# Reading a minibinder interface, one side chain at a time

Our target is protein-L-isoaspartate O-methyltransferase from Alphaproteobacteria.

Target sequence: MDYALSRFNMIEGQIKTNRVTDPLVLDAMGEIPREAFVPNTKKGVAYIDDAVEVAKGRFLLEPMVMGRMLEAAELGEDDIVLDIGCNSGYSTAVLAKIVSTVVALECDEELAKTATETLNEQGIDNAVVVTGNLKDGVAKQAPYNVILFNGSIEELPDSIKNQLADGGRLVVVTSGKATMSTISVYTRNDEIFSKRDVMEAGVAPLPGFGVEKGFSF

Starting binder sequence: MEKKVRIRVAYGKNASVFEFPGDYTKEEVLELSEKAVNEALGKDVKFPPSALEMLEKSPSGLITFKASNGYKIFLFVIEHEGTLFVFVLVKKLN

Here is the predicted structure of the unmutated complex.
């Protein structure tokens, strides 16, 4: 298996061909070994043009979707990023090659432990993986210049929107009605949030963003 | 879990990581960070006394300040599971 060739082909054939032109994003995705962030049984498909399941119900985003989301975030070297639902840590590692610091949030304790270990093995030393409920964000270290979601959600909580810094960008996938999911960017200017849609994508849901189902007896 | 401070100093394309076992006050963390910057860069950079007040007042643990000799410091502090992570980005102003 020639992962370096597969990674090069991912950049040339999936990322660049889908209107991703930001050299910071291209360089980071070309450098970080995606195969290191999937289970051994999945390494052979780490670079397919599709999402990769890394644990039950948890997926690395399609390379093209991730590339478009990262470009839409307008990442800068001084940014502090909240990476929500980081799962195995791949998005965290890619972000860490671009920005100052990544605060990565994962609700599954075993995934968080794996992400920390893999990030250490990859020499990523400007990221911290925090365990907690995804819908809560990480308020203690707010505000963030960028907030990124690694899966779709039904409704963006105000509590997370309020963790975005002035001038910050929040990149989210909203599942809306059952017929479509949309990648959108929110930009904060003071207390005003503006939203723009980037593209439609099929993206697996993140846990914990649905309406709480009460059990009435 | 044993407490420690882990300081990462980034300057240009280089980074150095320093670890200090123990529990430290904010003033001590700034002193360790200053020493780490100077070790990493081989320089004699001085943090202003105002950095302590800035860190004490920072709700997020992020402070930005000018240091001596035209350096600009971004310092971000995160506590997680007994480790105090200090991320220091150093830029030279012209």
């Amino acid at each position: 298996m020639d992962y370096a060739l597969s990674r090069f082909n991912m950049i040339e054939g999936q990322i660049k061909t889908n209107r991703v032109t930001d050299p910071l994003v291209l360089d980071a995705m070309g450098e970080i070994p995606r195969e290191a962030f999937v289970p051994n049984t999945k390494k052979g498909v780490a670079y397919i043009d599709d999402a990769v399941e890394v644990a039950k119900g948890r997926f690395l985003l399609e390379p093209m979707v991730m590339g478009r989301m990262l470009e839409a975030a307008e990442l800068g070297e001084d940014d502090i990023v909240l990476d929500i639902g980081c799962n195995s840590g791949y998005s965290t590692a890619v972000l860490a090659k671009i920005v100052s610091t990544v605060v990565a949030l994962e609700c599954d304790e075993e995934l968080a432990k794996t992400a920390t270990e893999t990030l250490n093995e990859q020499g990523i030393d400007n990221a911290v993986v925090v365990t907690g409920n995804l819908k809560d964000g990480v308020a203690k270290q707010a505000p963030y210049n960028v907030i990124l979601f690694n899966g779709s959600i039904e409704e963006l909580p105000d509590s997370i929107k309020n963790q975005l810094a002035d001038g910050g960008r929040l990149v989210v996938v909203t599942s809306g009605k059952a017929t479509m999911s949309t990648i959108s960017v929110y930009t904060r200017n003071d207390e005003i949030f503006s939203k723009r849609d980037v593209m439609e994508a099929g993206v697996a849901p993140l846990p914990g963003f649905g309406v709480e189902k009460g059990f009435s007896f | 879990m044993e407490k420690k401070v882990r300081i990462r100093v980034a300057y240009g394309k280089n980074a150095s990581v320093f670890e200090f076992p123990g529990d430290y006050t904010k003033e001590e963390v700034l002193e360790l960070s200053e020493k780490a910057v100077n070790e990493a860069l081989g320089k004699d950079v001085k943090f202003p006394p105002s950095a302590l007040e800035m860190l004490e007042k920072s709700p997020s643990g992020l402070i930005t300040f000018k240091a001596s000799n035209g350096y600009k410091i971004f310092l971000f502090v995160i506590e997680h599971e007994g480790t105090l992570f200090v991320f220091v980005l150093v830029k030279k102003l012209n």

Every structure and outcome here is computed by a prediction model, and real binding may differ.

## Trial 1: F76→T

We take the starting design as our baseline and make F76→T, in the binder's fourth strand. The phenylalanine rests against target I80, T101, V103 and Q141.

The variant ranks far lower. Threonine reaches only I80, so it is probably too small to cover this largely nonpolar patch. Binder R6 gains a hydrogen bond to the backbone of target D125, and binder E79 a salt bridge to target K140, but these do not compensate.

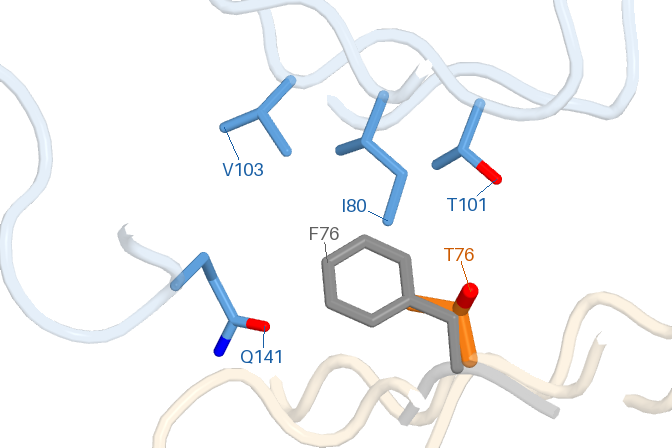
F76→T, with the old side chain gray, the new one orange, and target I80, T101, V103 and Q141 blue. Throughout, dashed lines are the polar contacts of just the one model drawn; only those that persist from model to model count as bonds in the text.

## Trial 2: E79→R

On the same strand, E79→R reverses the charge of a residue that only grazes target K140.

The edit is predicted to be neutral, and we keep the baseline. Arginine finds no lasting partner, which may be why charge matters little here. Binder R6 again bonds to the backbone of target D125, with no evident benefit.

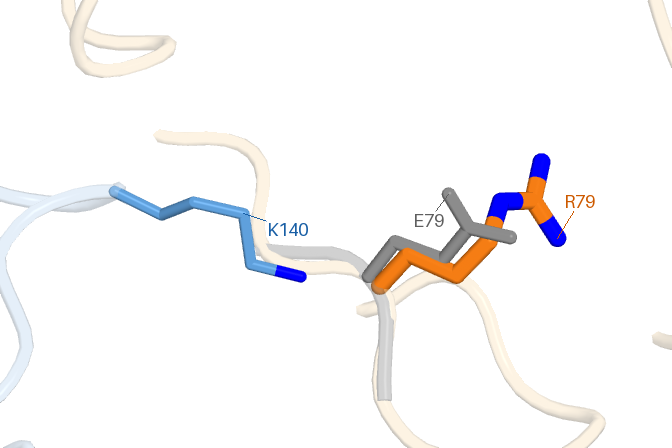
E79→R beside target K140.

## Trial 3: R8→K

In the first strand, R8→K exchanges one positive side chain for another. The arginine lies against target D125 and N126, forming a salt bridge with D125.

This variant is expected to be a much weaker binder, and its placement on the target is uncertain. Charge alone seems insufficient; arginine's reach and flat, hydrogen-bonding tip may matter too.

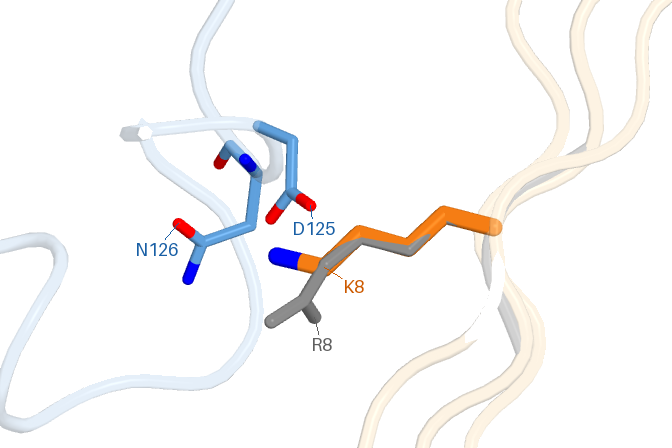
R8→K laid onto the baseline pose, with target D125 and N126.

## Trial 4: I78→H

Back in strand four, we try I78→H. The isoleucine touches target V128 and Q141.

The edit is predicted to be very damaging. No reliable arrangement of the complex emerges, but a polar ring is plausibly a poor substitute for a branched hydrocarbon beside valine.

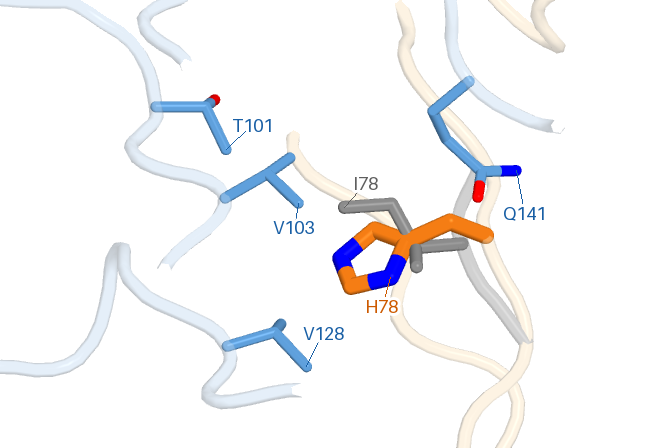
I78→H laid onto the baseline pose, with target T101, V103, V128 and Q141.

## Trial 5: I78→R

With I78→R, a long, charged side chain replaces that same contact with target V128 and Q141.

The design ranks much lower. The binder docks differently, with R78 touching and hydrogen-bonding to target N120 and also bonding to the backbone of target I124. Presumably the original site accommodates arginine poorly.

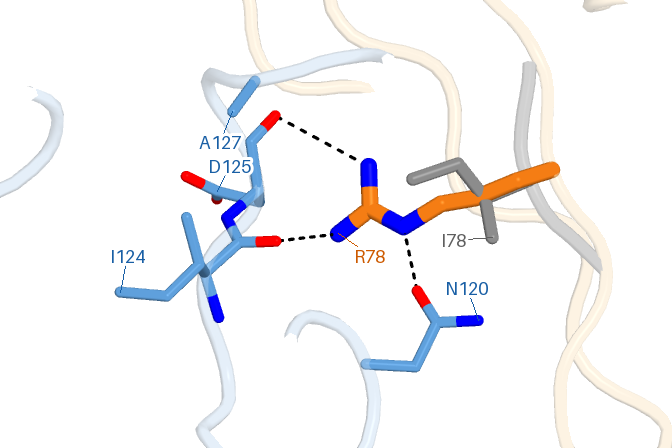
I78→R with the old binder laid onto the new pose, near target N120, I124, D125 and A127.

## Trial 6: F87→L

Now consider F87→L, in strand five. The ring sits against target T101, N126 and V128.

We get a variant expected to be a far weaker binder, with no dependable docking position. Leucine is still hydrophobic, so the likely loss is the ring's broad, flat shape.

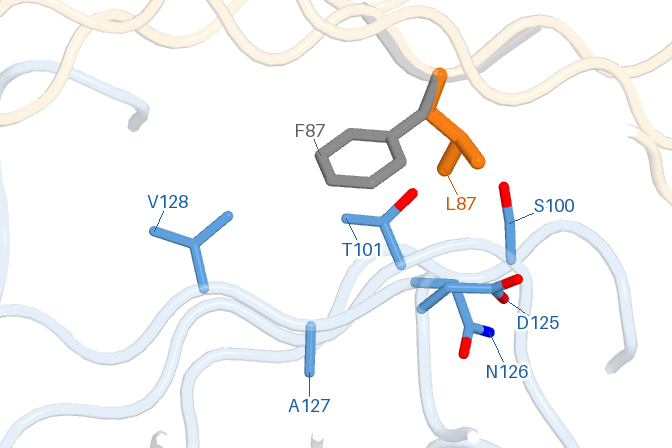
F87→L laid onto the baseline pose, with target S100, T101 and D125 through V128.

## Trial 7: F76→A

F76→A puts a methyl group where the ring meets target I80, T101, V103 and Q141.

This is predicted to be highly deleterious, and the model cannot place the binder with confidence. As with threonine, too much packing surface has probably gone.

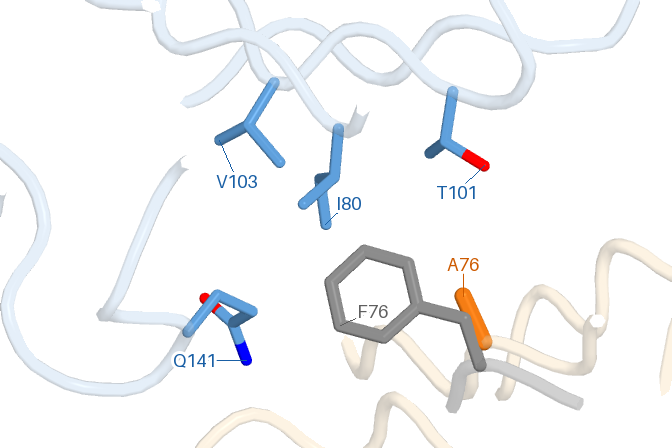
F76→A with target I80, T101, V103 and Q141.

## Trial 8: F76→D

At the same position, F76→D offers a negative charge to the ring's neighbours, target I80, T101, V103 and Q141.

It ranks far lower than the baseline. Aspartate merely brushes I80, T101 and Q141, although binder R6 gains its bond to the backbone of target D125. A short, charged group probably covers this patch badly and is costly to remove from water.

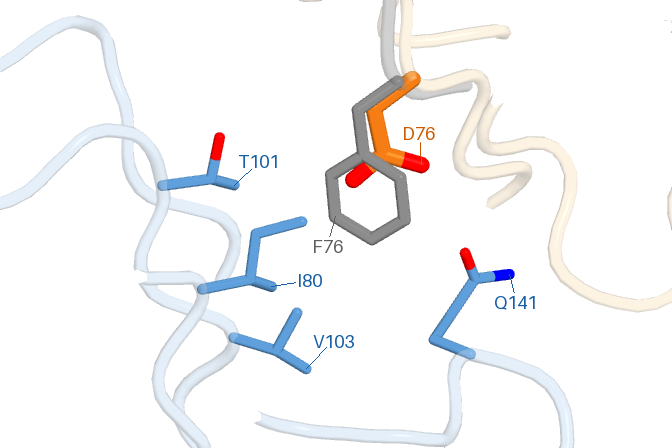
F76→D with target I80, T101, V103 and Q141.

## Trial 9: I78→W

What about a larger hydrophobic residue against target V128 and Q141? I78→W supplies one.

The change is predicted to be very harmful, leaving no trustworthy view of the complex. Alongside histidine and arginine, it suggests that this position needs compactness as well as nonpolar character.

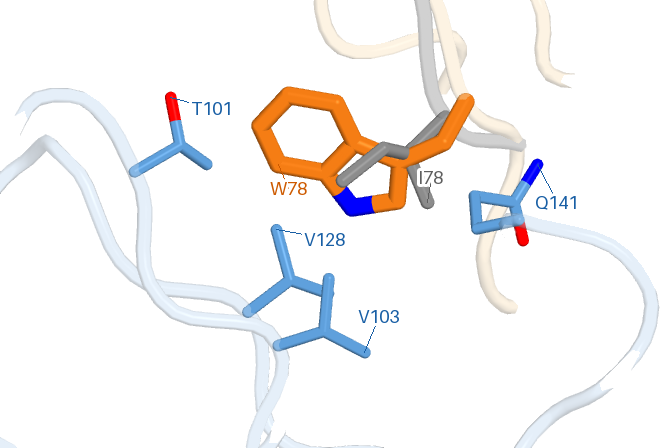
I78→W laid onto the baseline pose, with target T101, V103, V128 and Q141.

## Trial 10: F87→Y

F87→Y adds a hydroxyl to the ring that contacts target T101, N126 and V128.

The variant ranks much lower, and its docking is uncertain. We have no contacts to explain this, though the hydroxyl might crowd the site or be buried without a partner.

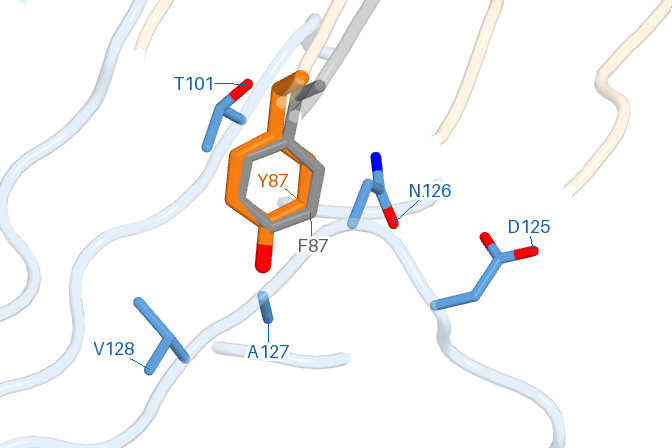
F87→Y with target T101 and D125 through V128.

## Trial 11: F85→D

Nearby in strand five, F85→D replaces another ring that leans on target V128.

The edit is predicted to be severely damaging, and the binder has no convincing placement. The likely cost is exchanging a valine's nonpolar cover for a charge. Our baseline is still the starting design.

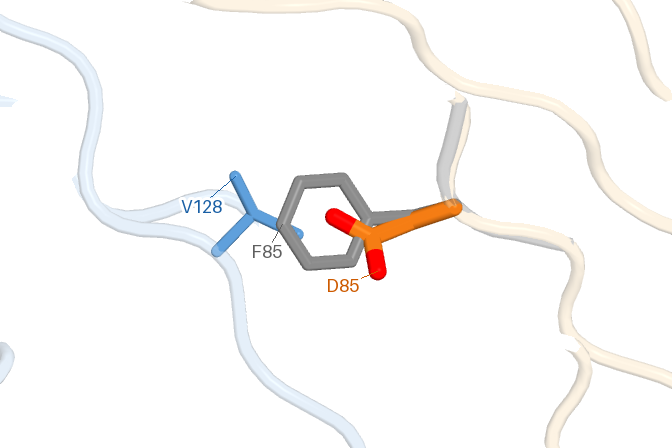
F85→D laid onto the baseline pose, with target V128.

## Trial 12: H80→N

Next is H80→N, in strand four. The histidine touches target V128 and V130 and hydrogen-bonds to the backbone of target V129.

This design ranks higher and becomes the baseline. Asparagine preserves those contacts, while binder I78 now also reaches target V103. Perhaps the smaller amide makes the same bond while letting the strand settle more comfortably.

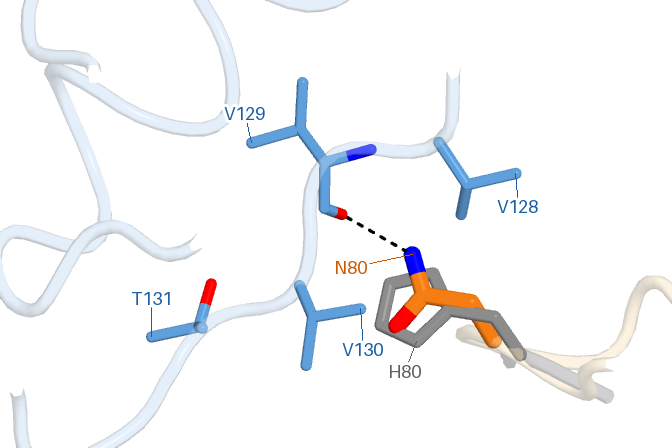
H80→N with target V128, V129, V130 and T131.

## Trial 13: N80→D

N80→D swaps that amide for a similarly shaped carboxylate. The asparagine contacts target V128 and V130 and bonds to the V129 backbone.

The result is expected to be a much weaker binder, so N80 stays. Aspartate retains only V128, and binder I78 loses target V103. A backbone carbonyl needing a hydrogen-bond donor would explain this: histidine and asparagine can donate, whereas charged aspartate cannot.

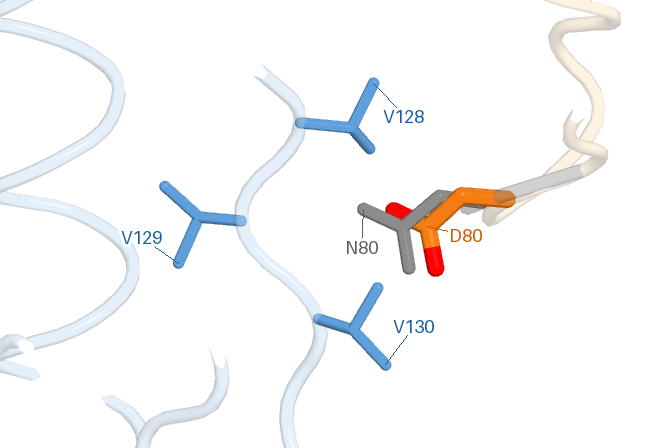
N80→D with target V128, V129 and V130.

## Trial 14: F87→L

With N80 in place, we revisit F87→L, at the ring facing target T101, N126 and V128.

Once again it is predicted to be strongly deleterious, with no reliable placement. The apparent need for phenylalanine's shape holds in both backgrounds.

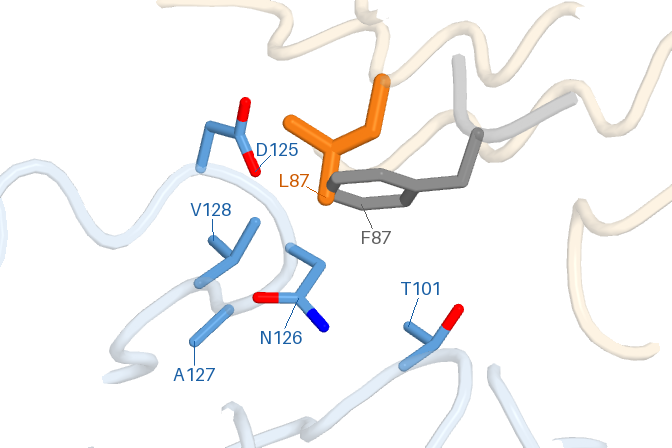
F87→L with target T101 and D125 through V128.

## Trial 15: F76→Y

F76→Y adds a hydroxyl to the ring lying on target I80, T101, V103 and Q141.

The edit is predicted to be beneficial, and we carry it forward. Tyrosine keeps I80 and T101 and hydrogen-bonds to the backbone of Q141. The backbones of binder S60 and V77 also bond to target Q141, though binder positions 76 and 78 both lose their packing on target V103. The gain probably comes from adding polar anchors while retaining a ring. Notice how differently the same substitution fares at binder position 87.

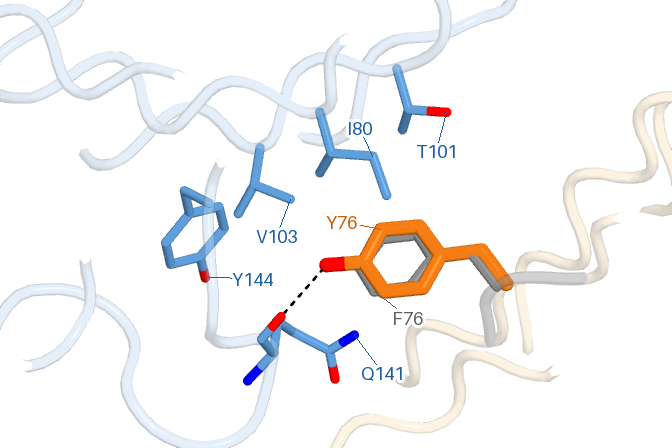
F76→Y with target I80, T101, V103, Q141 and Y144.

## Trial 16: F74→R

Also in strand four, F74→R replaces a ring that has no consistent contact with the target.

This is predicted to be advantageous, and it joins the baseline. Arginine lies against target I80 and hydrogen-bonds to target S100 and the backbone of target D78, while binder L89 gains contact with D78. Its length likely lets the stem cover nonpolar surface as the tip reaches polar loops.

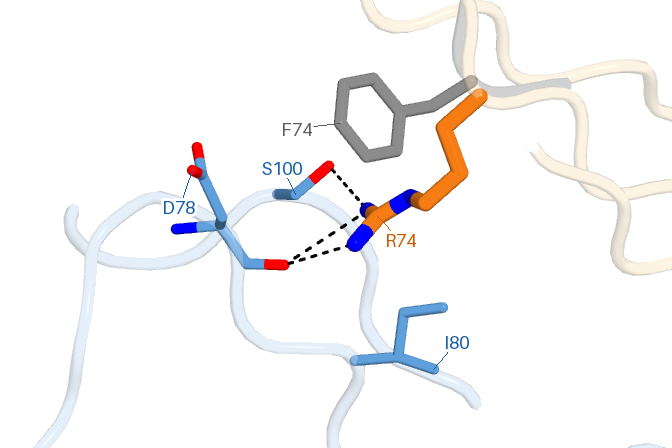
F74→R with target D78, I80 and S100.

## What this target wants from a binder

The best design of the series carries F74→R/F76→Y/H80→N. It ranks far higher than the start, and its interface is predicted with confidence.

Final binder sequence: MEKKVRIRVAYGKNASVFEFPGDYTKEEVLELSEKAVNEALGKDVKFPPSALEMLEKSPSGLITFKASNGYKIRLYVIENEGTLFVFVLVKKLN

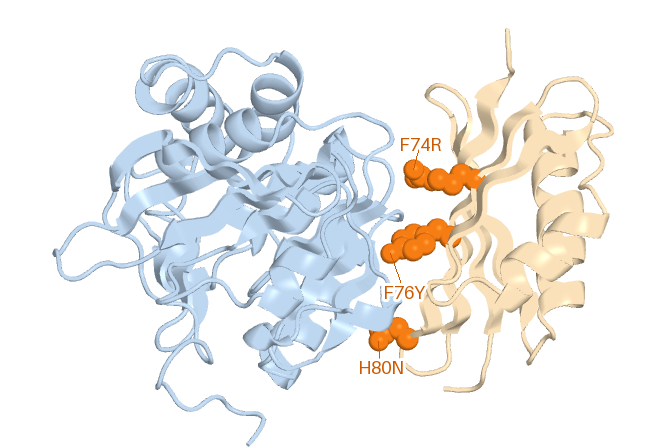
The final complex, with the target pale blue, the binder pale orange, and side chains that differ from the start as orange spheres.

The predictions favor a closely fitted nonpolar centre over target I80, T101, V103 and V128. On the binder, that means an aromatic ring at 76, preferably tyrosine, which bonds to the backbone of target Q141 and touches V103 again in the final complex. It also means compact isoleucine at 78 and phenylalanine at 87 and 85, although 85 is compared only with aspartate.

Around that centre, they favor hydrogen-bond donors of suitable length: binder N80 for the backbone of target V129, binder R74 for target D78 and S100, and binder R8 for a salt bridge with target D125. Binder K91 also pairs with target D78, but no edit tests its contribution. Charge reversal at binder position 79 is predicted to be tolerated.

On the binder, the predictions argue against small or acidic residues at 76, histidine or bulky side chains at 78, and aspartate at 80 or 85. Even the conservative-looking R8→K, F87→L and F87→Y are predicted to be very harmful, so we should judge each side chain by its fit to the particular surface it faces.